# A minibinder against the hydrophobic helices of an AtpZ/AtpI family protein

The surface covered by this binder was mostly helical and mostly nonpolar. It ran from a tryptophan near the target's N-terminus, along a stretch rich in alanine, glycine and serine, to a short loop and a further helix lined with leucine and methionine. The target was an AtpZ/AtpI family protein from an Armatimonadota bacterium, and the binder was an 87-residue minibinder that met it with two helices.

Target sequence: MAGGDYGWMRKAGIASSIGITMVASVLIGWYVGSWLDGKLGSSPWLMLVGTLLGVAAGFIEMANIARRLSGDE

Starting binder sequence: HDDEEEEEEELLELIEAALEEATRLHGVAEHVLGRIIDQVVRRAKENGASPDIIAFVRRILEMAEEPMDDAFVDVIEILEEEKAALA

Here is the predicted structure of the unmutated complex.
Amino acid sequence: MAGGDYGWMRKAGIASSIGITMVASVLIGWYVGSWLDGKLGSSPWLMLVGTLLGVAAGFIEMANIARRLSGDE
Amino acid sequence: HDDEEEEEEELLELIEAALEEATRLHGVAEHVLGRIIDQVVRRAKENGASPDIIAFVRRILEMAEEPMDDAFVDVIEILEEEKAALA
Repeated sequence: MAGGDYGWMRKAGIASSIGITMVASVLIGWYVGSWLDGKLGSSPWLMLVGTLLGVAAGFIEMANIARRLSGDE
Repeated sequence: HDDEEEEEEELLELIEAALEEATRLHGVAEHVLGRIIDQVVRRAKENGASPDIIAFVRRILEMAEEPMDDAFVDVIEILEEEKAALA
């Protein structure tokens, strides 16, 4: 970027992405699952599944970010 | 080059602002995730889910807290190290 070494900026950005992605994935999964439970009368099952899928998605994204840190892309 | 002193002061100010924001976001993220865990557990109990299922889901959700918390701690440590390097 602006001429200095950007290692700290890249690391901070990547770590921020992990934290934000984990929360966002879980939040989205929980919200959608809860909403569908209300519409389908399947409470609490879609909430549980949605939230668990959110966690899984967050871990998968974290693994993808770790591969980027290794310099493969 | 010798003109970089002004840029270092601007970068230091940016880093301090980023530290403040990272601390605030960490608190918000922890609060949001904690609220989700509480709601999931509470709603599952109210709908008669077995204690074994509740414990499993709670454990999985609490596992998500660790990488989230570690990520924000890492951000803060990175920013603190860079601040110290510029001081």

All structures and binding effects described here were computed, and none should be taken as an experimental result. Mutations always refer to the binder, and each variant was compared with the working design, the best one up to that point.

## The target's N-terminal helix and the loop at P44

The first variant was V75->A, in binder helix 2, where the valine lay against target A15 and S16. It was predicted to strengthen binding and became the working design. The alanine kept those neighbors and also touched target A12. The smaller side chain probably let the helices sit closer together.

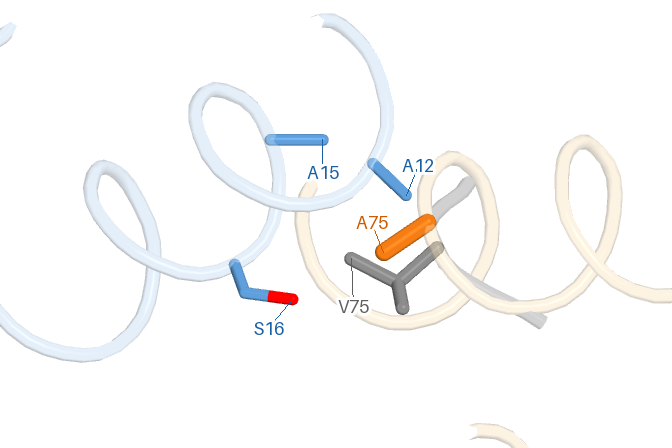
V75->A beside target A12, A15 and S16, with the old side chain in gray, the new one in orange and target residues in blue. These views use one predicted model apiece and draw its polar contacts as dashes; only those that persist from model to model count as bonds in the text.

Next came N47->S + M63->L + E82->Y. N47, in helix 1, touched target S43 and P44. In helix 2, M63 grazed target F59, while E82 rested on target W8 and hydrogen-bonded to it. The combination was computed to be unfavorable and was dropped. S47 hydrogen-bonded to S43 and stayed against P44, but L63 made no lasting contact, Y82 touched W8 without the hydrogen bond, and binder L11 lost W8. Weaker contact around that tryptophan may have mattered, although no single mutation could be blamed.

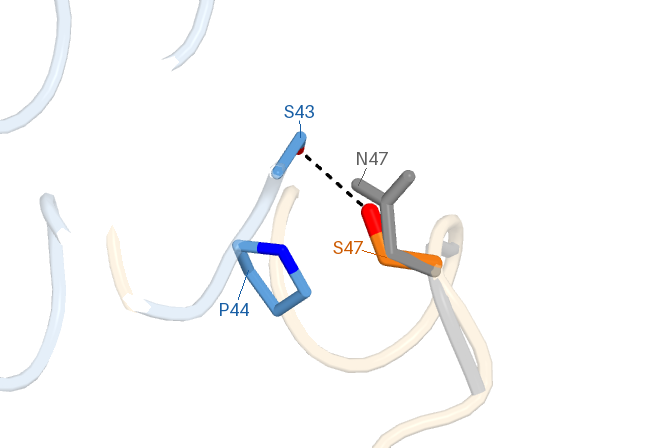
N47->S beside target S43 and P44.

## The middle of the interface and its margins

L33->K replaced a helix 1 leucine that sat against target V26. Binding was predicted to weaken sharply, and the variant was discarded. The model could not place this binder reliably, so no new contacts could be read. A likely explanation was the cost of putting a charge against a nonpolar surface with no acidic partner.

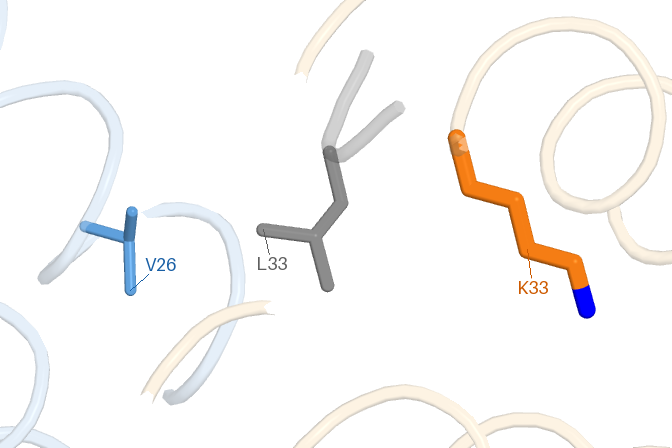
L33->K near target V26, with the variant overlaid on the working design's pose.

In helix 2, V57->Y changed a valine that touched target L48 and L52. This was computed to be unfavorable, so valine stayed. The tyrosine reached the same leucines, but binder N47 lost target S43 and binder I53 lost target W45. The large ring may have pushed this end of the binder away.

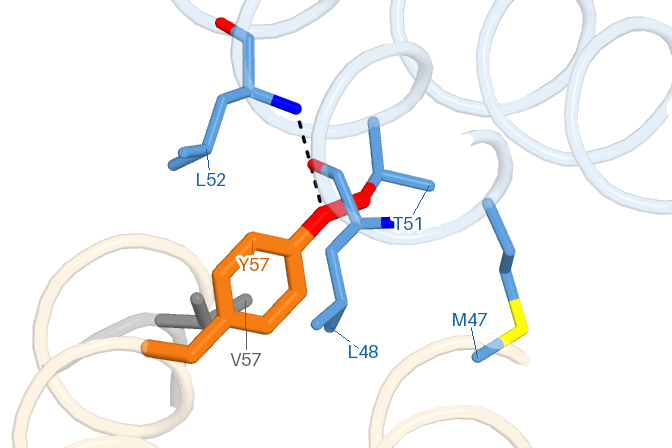
V57->Y among target M47, L48, T51 and L52.

L11->V + G27->A + N47->A lay entirely in helix 1. L11 touched target W8, G27 had no regular partner, and N47 touched target S43 and P44. Predicted binding was about unchanged, and the working design stood. V11 only brushed W8, A27 remained out of contact, and A47 kept just P44. The contacts given up seemed to be worth little, unless the mutations offset one another.

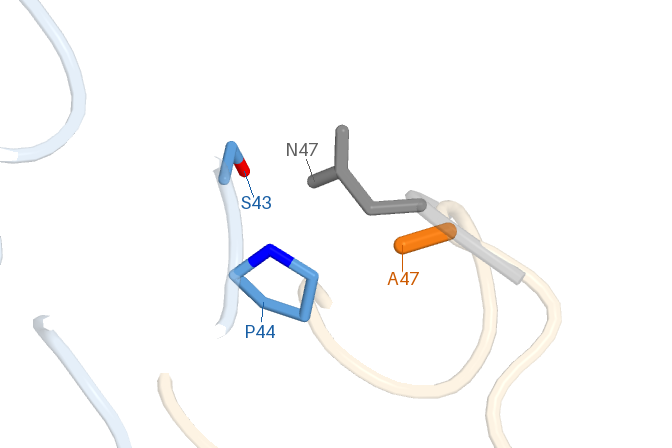
N47->A beside target S43 and P44.

## Helix 2 and the edge of helix 1

L61->F + I78->L + L79->F exchanged hydrophobic residues along helix 2. L61 had touched target T51, I78 had lain against W8, K11 and A12, and L79 against W8 and A12. The set was computed to be strongly unfavorable and was rejected. No dependable binding pose emerged. The added rings may have been too bulky, but their effects could not be separated from each other or from the altered branching at 78.

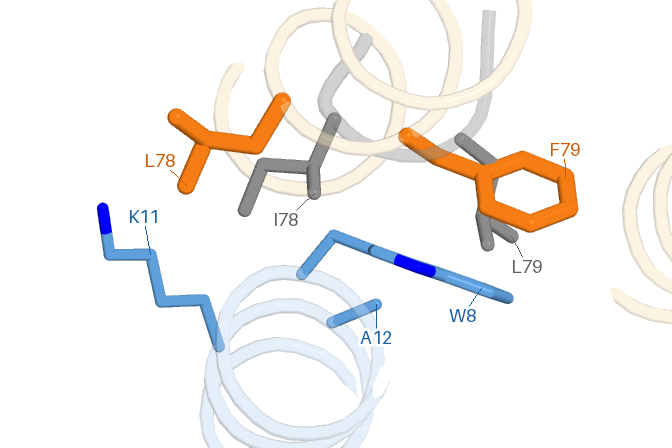
I78->L and L79->F near target W8, K11 and A12, with the variant overlaid on the working design's pose.

M63->A shortened the methionine that grazed target F59. It made little difference to predicted binding and was not adopted. Alanine brushed F59 just as lightly, which suggested that the long side chain had contributed little.

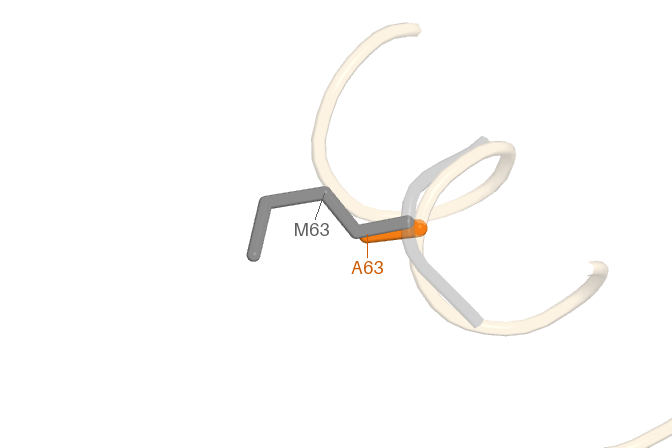
M63->A, with no target residue close enough to be drawn.

The next variant was I60->N + P67->A + E82->K. I60 touched target L52 and V55, P67 touched F59 and M62, and E82 had its contact and hydrogen bond with W8. Together these mutations were predicted to strengthen binding, and all were carried forward.

N60 kept only L52, A67 kept both of proline's partners, and K82 lay against W8 without the hydrogen bond. Binder F72 gained target S16, while binder M68 lost target V23. The contacts did not readily explain the gain. Replacing proline could have regularized helix 2, since alanine has the backbone NH that proline lacks, but that mutation was never tested alone.

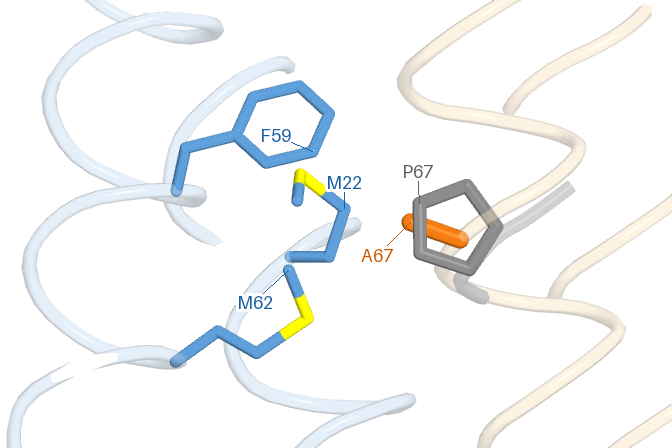
P67->A beside target M22, F59 and M62.

H31->A removed a helix 1 histidine that had no persistent contact with the target. The change was computed to be roughly neutral, and histidine was retained. Alanine found no partner either, as expected for a position outside the interface.

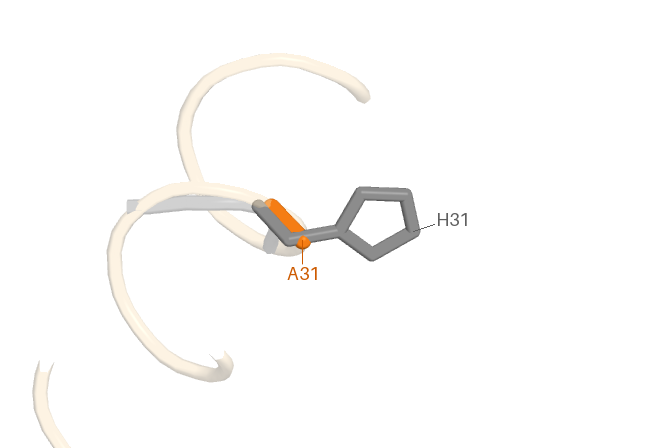
H31->A, with no target residue close enough to be drawn.

A75->S added a hydroxyl to the alanine nestled against target A12, A15 and S16. Predicted binding stayed about level, so the working design kept alanine. Serine preserved those contacts and hydrogen-bonded to S16 and to the backbone of A12. The bonds may only have repaid the cost of burying the hydroxyl. Taken with the original valine, this suggested that small size mattered more here than polarity.

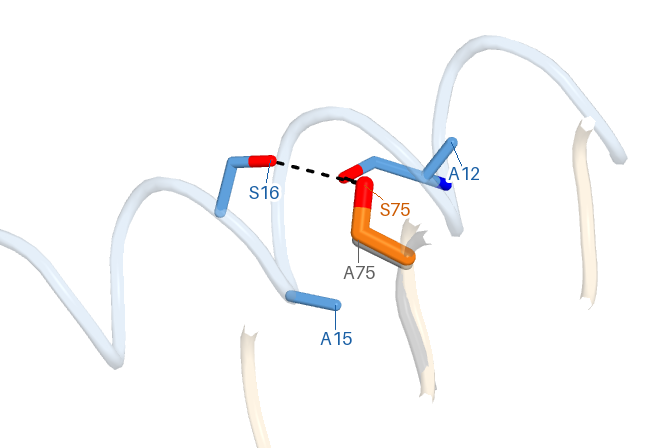
A75->S beside target A12, A15 and S16.

## The binder's loop and the faces of both helices

L25->Q + A49->L involved two residues at the fringe of the interface. L25, in helix 1, skimmed target I20, and A49, in the loop between the binder's helices, skimmed target P44. The pair was computed to be favorable and entered the working design.

Q25 made only light contact with S16 and I20, whereas L49 settled against P44 and W45. Binder A29 and M68 gained target V23, while binder N47 lost S43 and I53 lost W45. Better coverage of the target's proline and tryptophan was a plausible reason, though the glutamine may have contributed too.

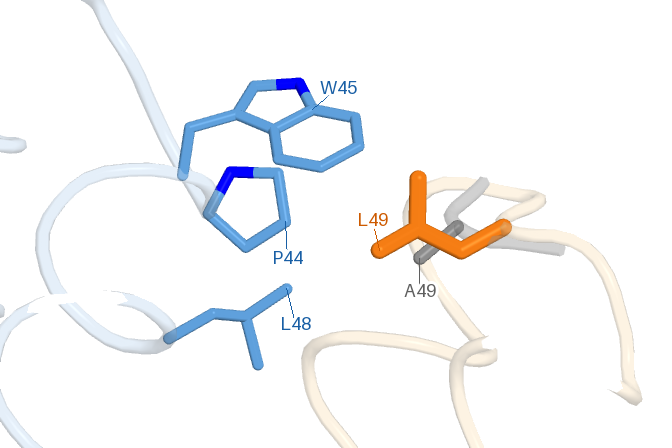
A49->L beside target P44, W45 and L48.

A67->G took away the methyl group that touched target F59 and M62. This was predicted to weaken binding greatly, and alanine stayed. Glycine scarcely reached F59, and contacts shifted widely. Binder A29 gained G19, A64 gained F59 and L79 gained K11, but L11 lost W8, M68 lost V23 and F72 lost S16. Both proline and alanine had filled this spot, so glycine probably left a gap, and it may also have loosened the helix.

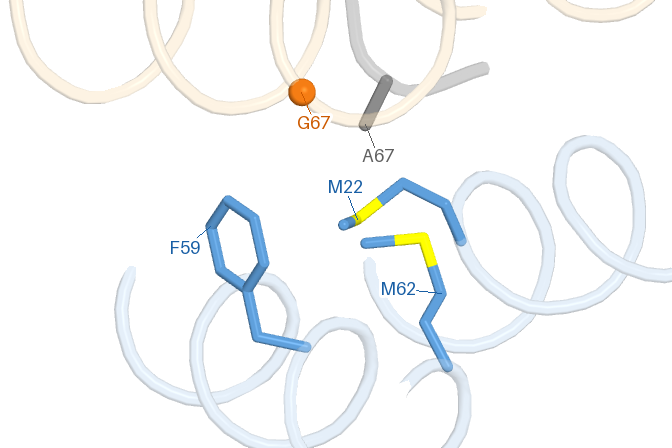
A67->G beside target M22, F59 and M62.

With F72->A, the mutation fell on a helix 2 ring that covered target S16, G19 and I20. It was computed to be highly unfavorable and was not kept. Alanine made no sustained contact, binder A29 lost target V23, and binder M68 lost target M22. A glycine leaves a shallow hollow on a helix surface, and the phenylalanine had probably filled the one at G19.

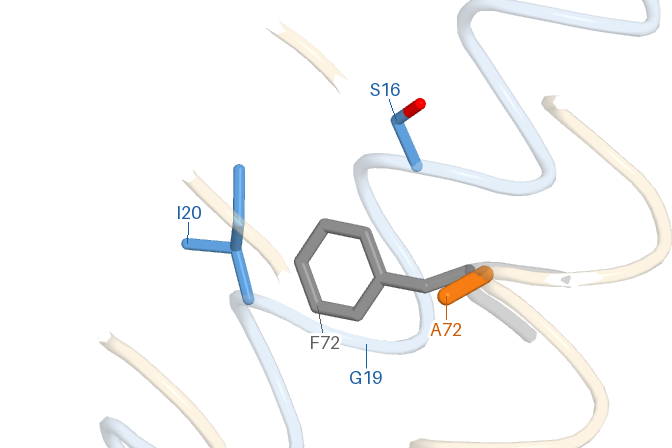
F72->A beside target S16, G19 and I20.

A29->M + Q39->D + L49->V spanned helix 1 and the loop. A29 touched target V23, Q39 lay against W30, and L49 covered P44 and W45. The variant was predicted to strengthen binding and became the working design.

M29 reached I20 as well as V23, D39 added a hydrogen bond to W30, and V49 touched L48 alongside P44 and W45. Binder I53 regained W45, although M68 lost M22. Broader nonpolar contact and an acceptor for the tryptophan's ring NH could both have helped, but the individual shares were unknown.

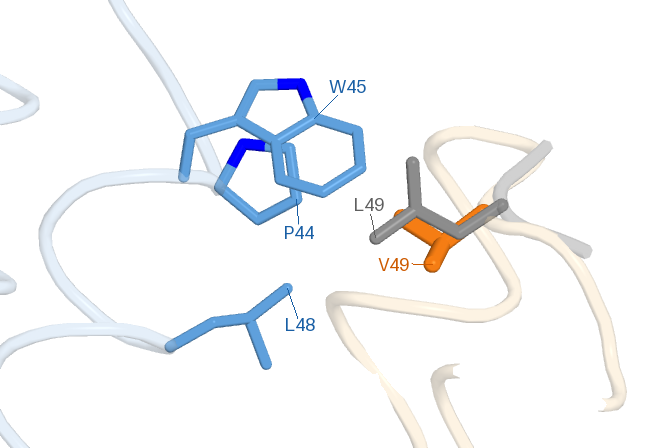
L49->V beside target P44, W45 and L48.

V40->F + A71->F + F72->I redistributed bulk across both helices. V40 touched target M47, A71 touched I18, and F72 covered S16, G19 and I20. The prediction was for much weaker binding, and the variant was set aside. Its position on the target was too uncertain to assign contacts. New rings may have crowded sites suited to smaller residues, and isoleucine may have been a poor substitute for the flat ring at 72.

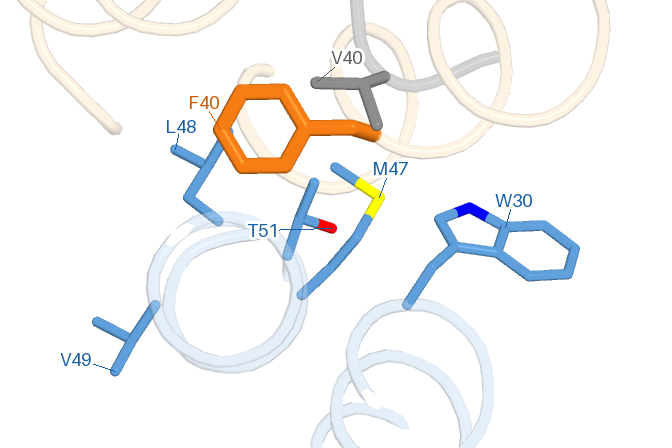
V40->F among target W30, M47, L48, V49 and T51, with the variant overlaid on the working design's pose.

In I36->V + I53->A + F56->Q, the helix 1 isoleucine had spanned target V26, L27 and W30, while in helix 2 I53 touched W45 and F56 touched L52. This combination was computed to be very unfavorable and was left behind. V36 kept only W30, and neither A53 nor Q56 held a contact. Binder V49 also lost P44 and L48, though V32 gained L27. The combined loss of nonpolar contact was the likely cause.

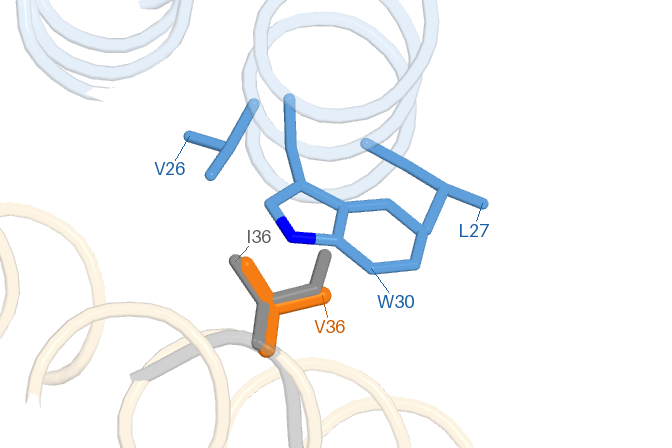
I36->V beside target V26, L27 and W30.

## The whole interface

The best design overall was the one completed by A29->M + Q39->D + L49->V, which also carried L25->Q, I60->N, P67->A, V75->A and E82->K. It was predicted to bind far more strongly than the starting design, and its interface was modelled with confidence.

Final binder sequence: HDDEEEEEEELLELIEAALEEATRQHGVMEHVLGRIIDDVVRRAKENGVSPDIIAFVRRNLEMAEEAMDDAFVDAIEILEEKKAALA

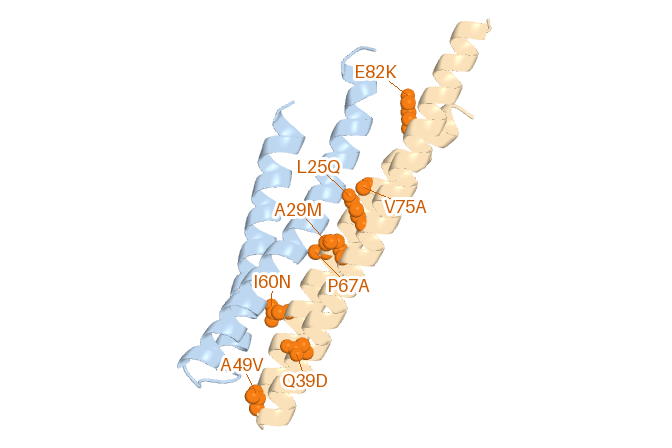
The final complex, with the target in pale blue, the binder in pale orange and side chains that differ from the start as orange spheres.

The predictions favored a largely nonpolar face with side chains matched to the space available. Single mutations gave the clearest evidence about the binder: leucine at 33 against target V26, a compact valine at 57 against L48 and L52, a side chain at 67 to meet F59 and M62, phenylalanine at 72 over G19, and alanine or serine at 75 against A12, A15 and S16.

Combined mutations gave less certain support for methionine at 29, aspartate at 39 beside target W30, and a branched hydrophobic residue at 49 over P44 and W45. They also favored retaining binder I36, I53 and F56 as a group, while positions 31 and 63 tolerated alanine. The predictions argued against a charge at 33, tyrosine at 57, glycine at 67 and loss of the ring at 72, and suggested caution with new aromatic bulk at 40, 61, 71 and 79.